# Shaping a Helical Minibinder for Gamma-Glutamylcyclotransferase

A protein surface that mixes hydrophobic and charged side chains poses a chemical problem. Covering the hydrocarbon is favorable, but stripping water from the neighboring charges is costly unless they find new partners. The largely helical site considered here, on gamma-glutamylcyclotransferase from Yersiniaceae, presented that problem to a 71-residue minibinder. All structures and outcomes below were model predictions, not experimental results.

Target sequence: MSDTSRTYLFAYGSCMNQKSLDNTLGCASHPYFVGPGILKNHRLMFNYPSLNEPVCCANIIPMMGKSVQGAIYHLPAELLKKVDQREGVSLQRYKRQRVWVTLQDGQKIIADTYFAQVTQPTEALPSPRYRQLLLEGAHDAGVTDDYKLNLIRHLARLHPRNTNDALPVPSSI

Starting binder: LAKLRKSARTKKYLLRLITKVLKKLEPGSPEWEFIMKEYNEVLAILKNVQARIAKKIAAGDDSDNDDDPDR

Folding the sequences together gives this model.
Amino acid sequence: MSDTSRTYLFAYGSCMNQKSLDNTLGCASHPYFVGPGILKNHRLMFNYPSLNEPVCCANIIPMMGKSVQGAIYHLPAELLKKVDQREGVSLQRYKRQRVWVTLQDGQKIIADTYFAQVTQPTEALPSPRYRQLLLEGAHDAGVTDDYKLNLIRHLARLHPRNTNDALPVPSSI
Amino acid sequence: LAKLRKSARTKKYLLRLITKVLKKLEPGSPEWEFIMKEYNEVLAILKNVQARIAKKIAAGDDSDNDDDPDR
Repeated sequence: MSDTSRTYLFAYGSCMNQKSLDNTLGCASHPYFVGPGILKNHRLMFNYPSLNEPVCCANIIPMMGKSVQGAIYHLPAELLKKVDQREGVSLQRYKRQRVWVTLQDGQKIIADTYFAQVTQPTEALPSPRYRQLLLEGAHDAGVTDDYKLNLIRHLARLHPRNTNDALPVPSSI
Repeated sequence: LAKLRKSARTKKYLLRLITKVLKKLEPGSPEWEFIMKEYNEVLAILKNVQARIAKKIAAGDDSDNDDDPDR
């Protein structure tokens, strides 16, 4: 029997970006947007390797005491299948799994989200375009300012080691 | 036009956030240098979007034609 239920989507990566999600869905995502949500006891990681570049995309892993913020959408099954295609579910790149998410008002809901199936042990900086999608998407999602500041700092700690050499050597104590 | 103005508002907001991070960091540190690069990239996009908004206003063009803010 076909799956006719609607479900919540928790988006924590580039799918937080409404323009990018609109392109994936082939329609406006805004009517399905519920608001920001918090996935407790998980940590945001950049450990899913890109196929073509030495960069990574976003993932989440279980980690007590850490939280991930993102966007909640309430989607019909047809639209969720398009997100599955973007996440490469049929190619076993990400797996869709159910998680408890806390809404802005403290209510807990079950949402679908995506876990990377093949990861590398060390994080790598996402591409410039992916980082722009993330930061704009975090704003679209309505996550907290502290989360956005921490996201900026997280990305900064992942910068490439061999950045070319014109930069001054910082001096600090 | 509306898409360009939304993009400008978002970029201005991101620059304020990035500035808050920069104020917490030692100038010249590796983290500071990376975040300054991010600041300048966002600023360049904002300037491009603002120029395109000004051009549309000067021409009396209120349409959404050529309103790809990533251009």

The binder faced the site with two helices, while its acidic tail reached the target's Lys19. Apart from that lysine, residues numbered below 100 belong to the binder, and those above 100 to the target. Each candidate was made from the running best, initially the starting binder, and compared with it. Mutations were carried forward only when the prediction improved.

## The face of the first helix

Given glutamate in place of Tyr13 and glutamine in place of Glu33, the binder was predicted to bind about as well as before. Tyr13 had rested against the target's His139 and Lys148 and hydrogen-bonded to Asp145 and Lys148. Glutamate kept the His139 contact but brought negative charge near Asp145. A new salt bridge from binder Arg16 to Asp145 may have compensated. Position 33, on the second helix, made no lasting contact in either form.

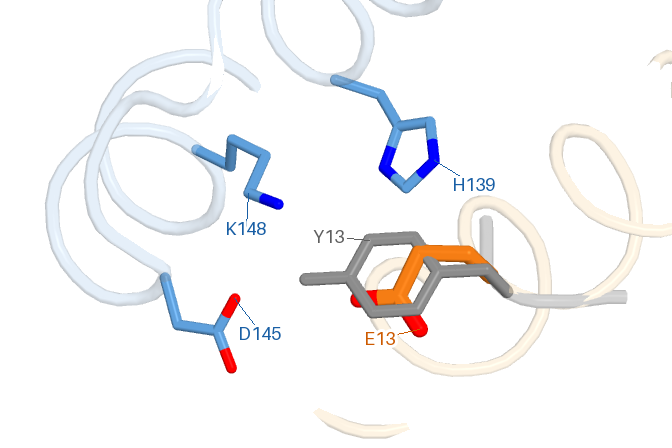
Glutamate (orange) in place of Tyr13 (gray), with target His139, Asp145 and Lys148 in blue. The close-ups each come from a single predicted structure, whose polar contacts are dashed; the description keeps to bonds found in a majority of the models.

Threonine in place of Ile18 had an essentially neutral influence on predicted binding. Both side chains only grazed the target's Ile152, so the smaller, more polar residue probably had little packing to lose.

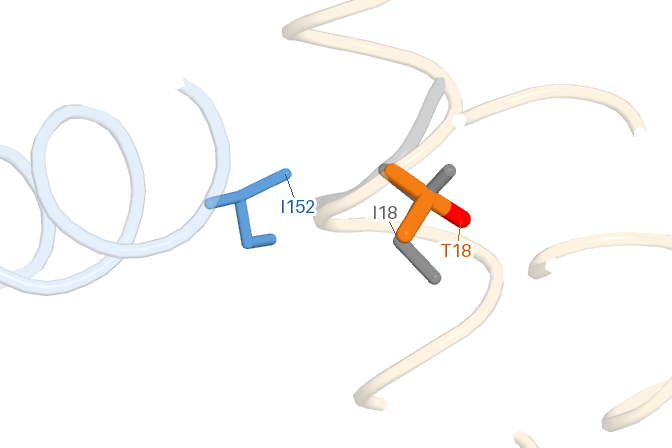
Threonine in place of Ile18, beside target Ile152.

## The start of the second helix and its loop

Introducing glutamine in place of Phe34 raised predicted binding, and the mutation was kept. The ring had lain against the target's Leu125, Arg131, Leu155, Ala156 and His159, whereas glutamine touched only Ala156. Elsewhere, binder Glu38 gained contacts with Gln132 and Leu135, and Lys11 exchanged its salt bridge to Glu136 for a hydrogen bond to Gln132. The lost packing did not explain the gain, although removing the ring may have let the helices settle differently.

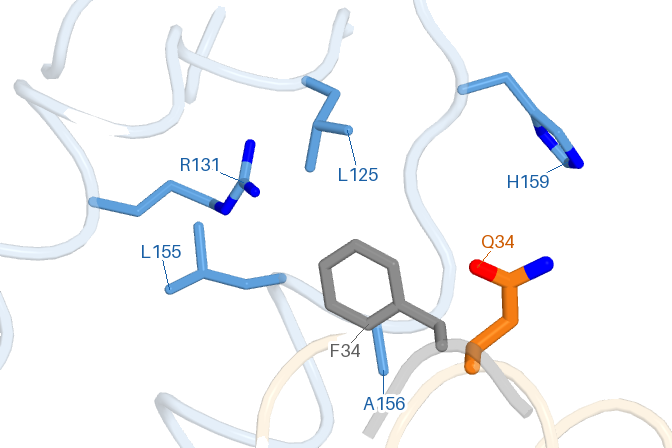
Glutamine in place of Phe34, with target Leu125, Arg131, Leu155, Ala156 and His159.

For the candidate with phenylalanine in place of Leu25 and aspartate in place of Glu31, computed affinity fell relative to the running best. The new ring in the loop leaned on the target's Arg153, but aspartate, a methylene shorter than glutamate, lost the salt bridge to that arginine. Binder Lys24 also came close to Arg153. Poorer charge balance was a plausible cause, though neither mutation was tested alone.

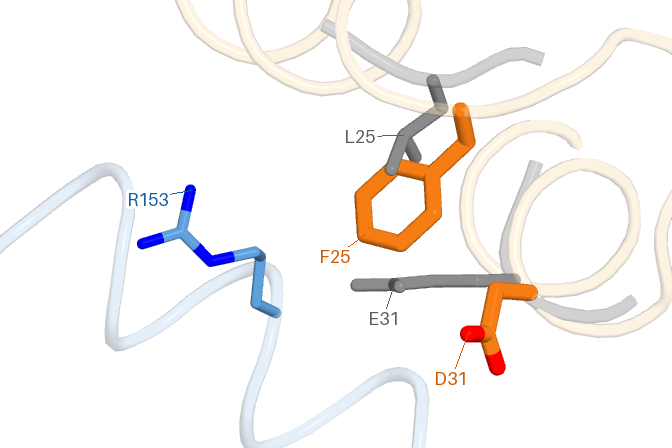
Phenylalanine in place of Leu25 and aspartate in place of Glu31, with target Arg153.

## The middle of the interface

With serine in place of Tyr13 and methionine in place of Leu14, binding was predicted to weaken greatly. Serine gave up the tyrosine's hydrogen bonds and scarcely reached the target's His139. Methionine kept the leucine's contact with Leu135 and extended to Glu136, and the binder shifted on the site. Since Tyr13 had been replaced earlier without evident cost, the likelier causes were serine's small size, the altered shape at position 14, or both.

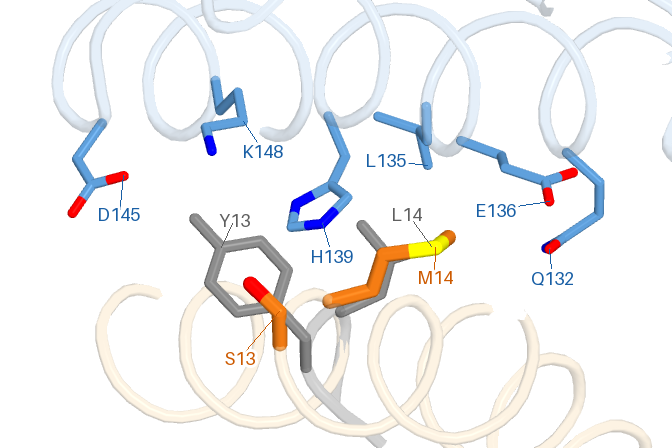
Serine in place of Tyr13 and methionine in place of Leu14, with target Leu135, Glu136, His139, Asp145 and Lys148.

Given methionine in place of Glu38 and leucine in place of Ile45, both on the second helix, the binder was expected to bind better, and both mutations were retained. Glu38 had paired with the target's Arg131 and contacted Gln132 and Leu135. Methionine instead lay against Ile152, Leu155 and Ala156, a hydrophobic patch suited to its flexible, nonpolar chain. Position 45 stayed against Gln132, and binder Lys11 recovered its salt bridge to Glu136. The contacts pointed toward position 38, but its contribution was not isolated.

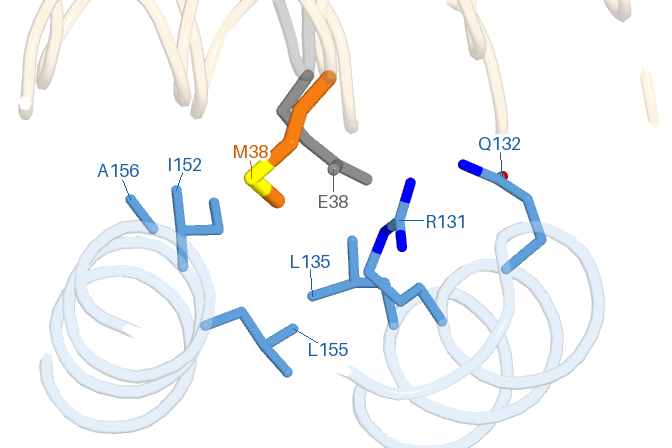
Methionine in place of Glu38, with target Arg131, Ile152, Leu155 and Ala156.

Tryptophan in place of Gln34 disfavored binding in the model. The indole kept the contact with the target's Ala156 and added Arg157, so extra contact alone was no guide. Both aromatic residues tried here ranked below glutamine, suggesting that the position suited a slimmer, more polar side chain.

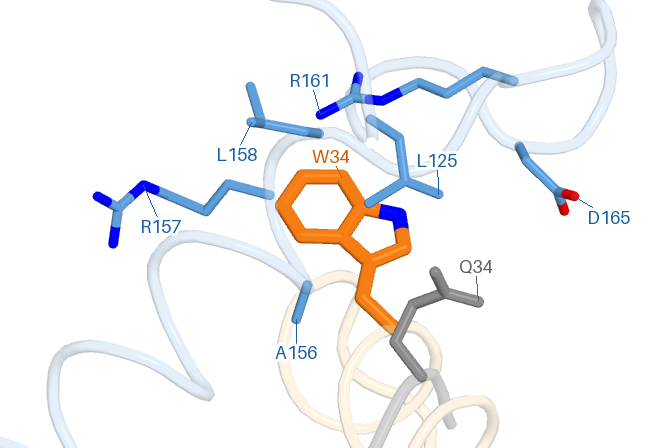
Tryptophan in place of Gln34, with target Leu125, Ala156, Arg157 and Leu158.

Introducing lysine in place of Leu14 and valine in place of Leu17 sharply lowered predicted binding, and the binder could no longer be placed reliably. Leu14 had covered the target's Leu135 and Glu136, while Leu17 had met Lys148 and Leu149. Putting a charge against Leu135 while shortening a neighboring side chain probably undermined the first helix's hydrophobic face.

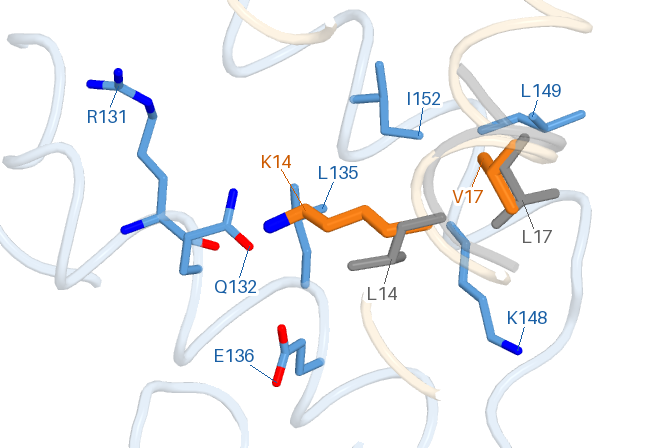
Lysine in place of Leu14 and valine in place of Leu17, laid onto the earlier pose, with target Leu135, Glu136, Lys148 and Leu149.

For the candidate with histidine in place of Tyr13 and phenylalanine in place of Met38, predicted affinity rose, making it the running best. Histidine lost the hydrogen bond to the target's Asp145 but kept a ring against His139 and hydrogen-bonded to His139 and Lys148. Phenylalanine retained Leu155 and Ala156 and traded Ile152 for Arg131, while binder Ile18 settled onto Ile152. An aromatic ring can pack against both aliphatic groups and arginine, which may have helped, although either mutation could have supplied the gain.

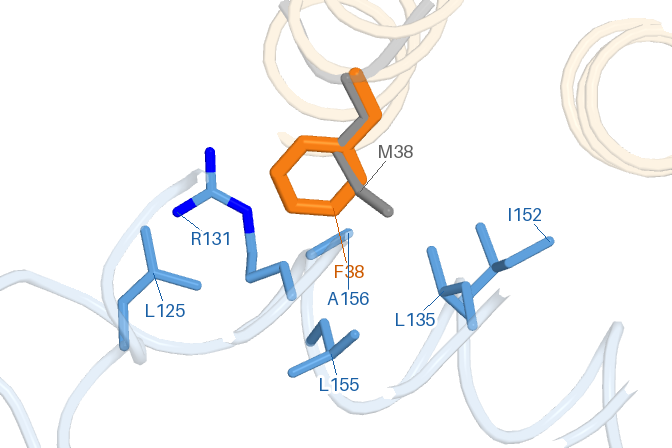
Phenylalanine in place of Met38, with target Arg131, Ile152, Leu155 and Ala156.

## Around the target's Arg131 and Glu136

With isoleucine in place of Leu14 and tryptophan in place of Glu41, modelled binding stayed about the same. Isoleucine preserved the nonpolar contact with the target's Leu135. On the second helix, tryptophan exchanged a salt bridge to Arg131 for packing against Pro128 and Arg129, perhaps an even trade.

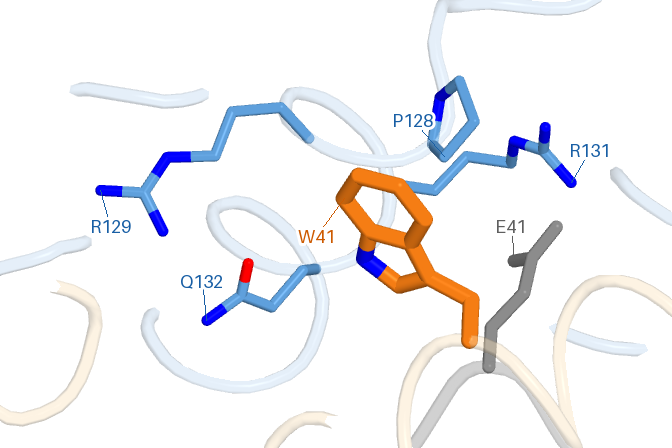
Tryptophan in place of Glu41, with target Pro128, Arg129, Arg131 and Gln132.

Given only methionine in place of Glu41, the binder was predicted to bind much as before. The salt bridge to the target's Arg131 again gave way to contact with Pro128. Position 41 thus appeared to accept quite different chemistries, and the running best kept its glutamate.

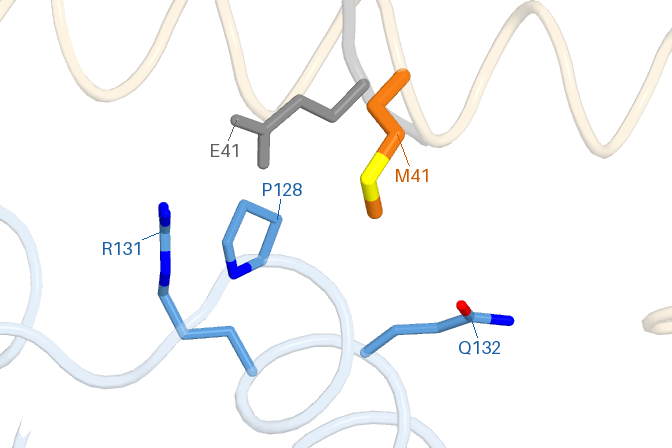
Methionine in place of Glu41, with target Pro128, Arg131 and Gln132.

Leucine in place of Lys11, together with proline in place of Asp70, strongly disfavored predicted binding. On the first helix, leucine still touched the target's Glu136 but could not reproduce the lysine's salt bridge. Position 70, in the tail, had no persistent contact before or after. Leaving a carboxylate beside hydrocarbon without its partner was the likelier cause, though an effect of proline could not be excluded.

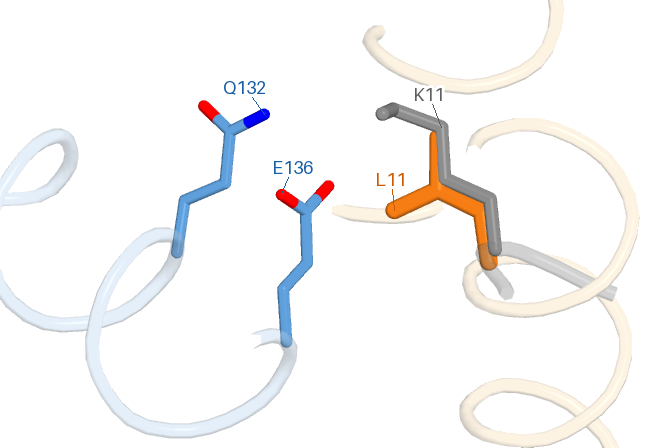
Leucine in place of Lys11, with target Gln132 and Glu136.

Introducing glutamate in place of Phe38 and aspartate in place of Glu41 lowered computed binding. Glu38 took over the salt bridge to the target's Arg131, which the shorter Asp41 no longer reached, and the ring's packing against Arg131, Leu155 and Ala156 disappeared. This supported the inference that position 38 served better as a hydrophobic contact than as a charge partner.

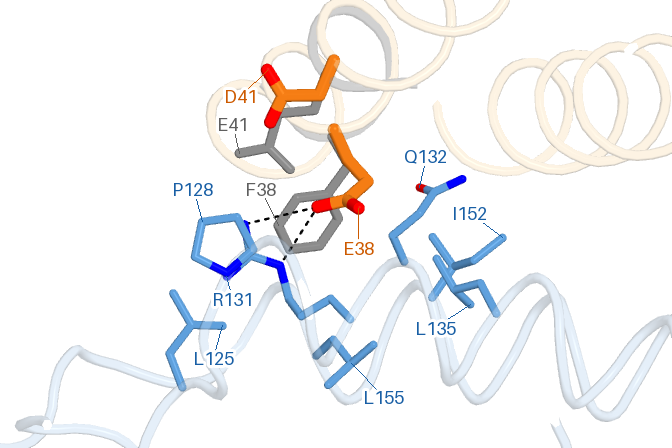
Glutamate in place of Phe38 and aspartate in place of Glu41, with target Pro128, Arg131 and Leu155.

For the candidate with histidine in place of both Thr10 and Lys11, predicted affinity fell steeply. His10 touched the target's Glu136 and His139 as threonine had, but His11, shorter than lysine and mostly uncharged at neutral pH, merely brushed Gln132 and Glu136. Binder His13 also lost its packing against His139 and its hydrogen bond to Lys148. Both candidates that replaced Lys11 therefore suggested a role for its charge and reach.

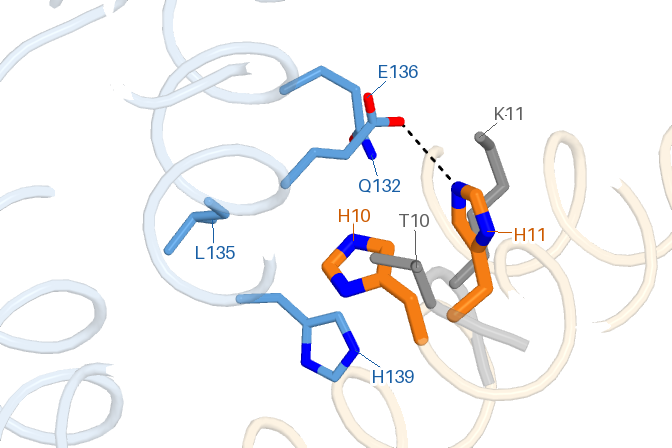
Histidine in place of Thr10 and Lys11, with target Gln132, Leu135, Glu136 and His139.

## Around the target's Arg153 and Ala156

When tryptophan in place of Glu31 and valine in place of Gln34 were introduced, binding was expected to weaken greatly. Tryptophan spread over the target's Ala156, Arg157, Val169 and Pro170 and hydrogen-bonded to the backbone of Pro168. Valine kept Ala156 and added His159. However, the salt bridge to Arg153 vanished and binder Lys24 approached that arginine, as in the candidate carrying Asp31. Charge repulsion and valine's low helix propensity may have outweighed the added packing.

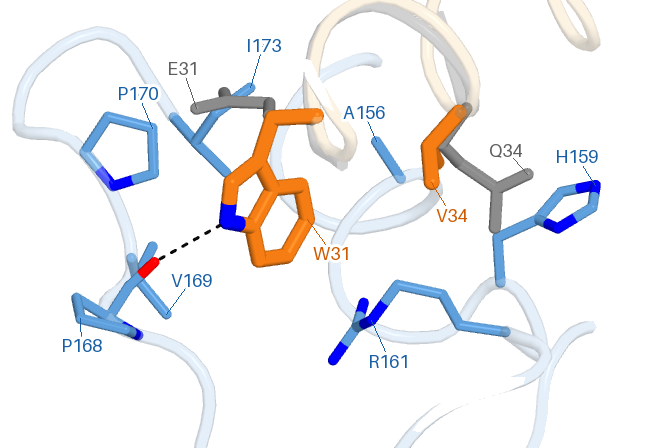
Tryptophan in place of Glu31 and valine in place of Gln34, with the old binder laid onto the new pose beside target Ala156, His159, Pro168, Val169 and Pro170.

Given alanine in place of Leu25 and leucine in place of Ile35, the binder was predicted to bind better, and both mutations were kept. Alanine dropped the loop's glancing contact with the target's Arg153, and Leu35 retained Ala156 but left Ile152. Binder Leu17 and Val21 now met Ile152, and Lys20 met Leu149, so closer seating of the first helix may have explained the gain. Glu31 lost its salt bridge to Arg153, indicating that this particular pairing was dispensable.

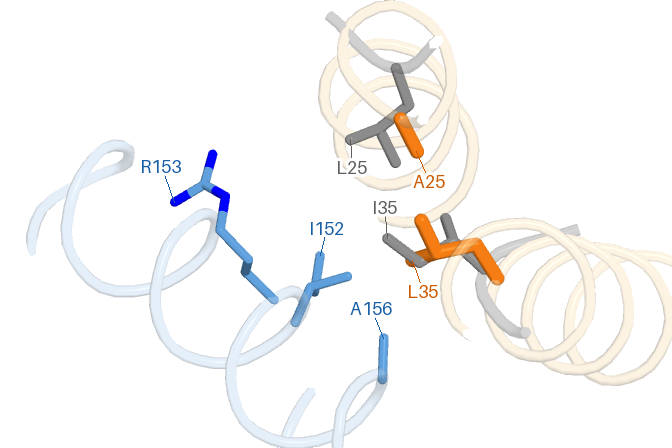
Alanine in place of Leu25 and leucine in place of Ile35, with target Ile152, Arg153 and Ala156.

## Beside the target's Gln132

Histidine in place of Leu45 had little influence on predicted binding and was not carried forward. Leucine had rested against the target's Gln132, which histidine hardly reached. Binder Asp70 gained a hydrogen bond to that glutamine and Leu14 touched Glu136, possibly offsetting the loss.

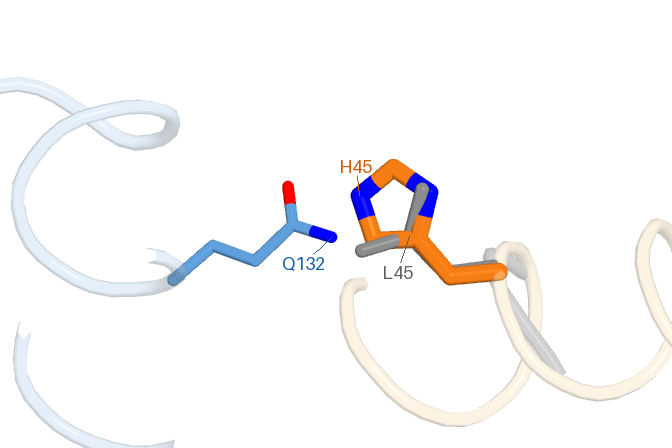
Histidine in place of Leu45, beside target Gln132.

## The whole interface

The best design overall was the candidate that added Ala25 and Leu35 to the retained His13, Gln34, Phe38 and Leu45. It was predicted to bind far better than the starting binder, and its interface was modelled with confidence.

Final binder: LAKLRKSARTKKHLLRLITKVLKKAEPGSPEWEQLMKFYNEVLALLKNVQARIAKKIAAGDDSDNDDDPDR

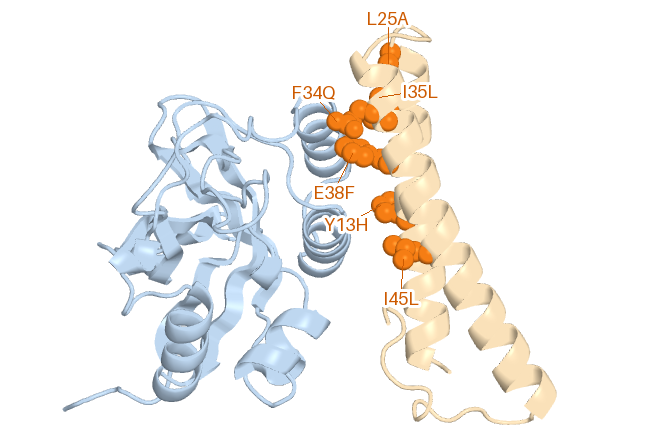
The final complex, with the target pale blue, the binder pale orange and side chains that differ from the start as orange spheres.

On the binder's first helix, the predictions favored a hydrophobic stripe, with Leu14 against the target's Leu135, and Leu17 and Val21 against Leu149 and Ile152. Beside it they favored Lys11 paired with Glu136, and a hydrogen-bonding ring at position 13 facing His139 and Lys148, although glutamate was tolerated there.

On the second helix, they favored a large hydrophobic residue at position 38 against the target's Arg131, Leu155 and Ala156, with Gln34 and Leu35 beside Ala156. They also favored Glu31 near the target's arginines, where it paired with Arg157 in the final model. Positions 18, 41 and 45 tolerated substitution.

The predictions argued against replacing Lys11 or Glu31, putting a charge at position 14 while shortening Leu17, combining Ser13 with Met14, or placing an aromatic ring at position 34 or an acid at position 38. Of these cautions, only the one for position 34 rested on single mutations, and the others were inferred from pairs. Overall, the predictions favored nonpolar side chains over the target's hydrophobic patches and complementary charges along their borders, rather than simply more contact.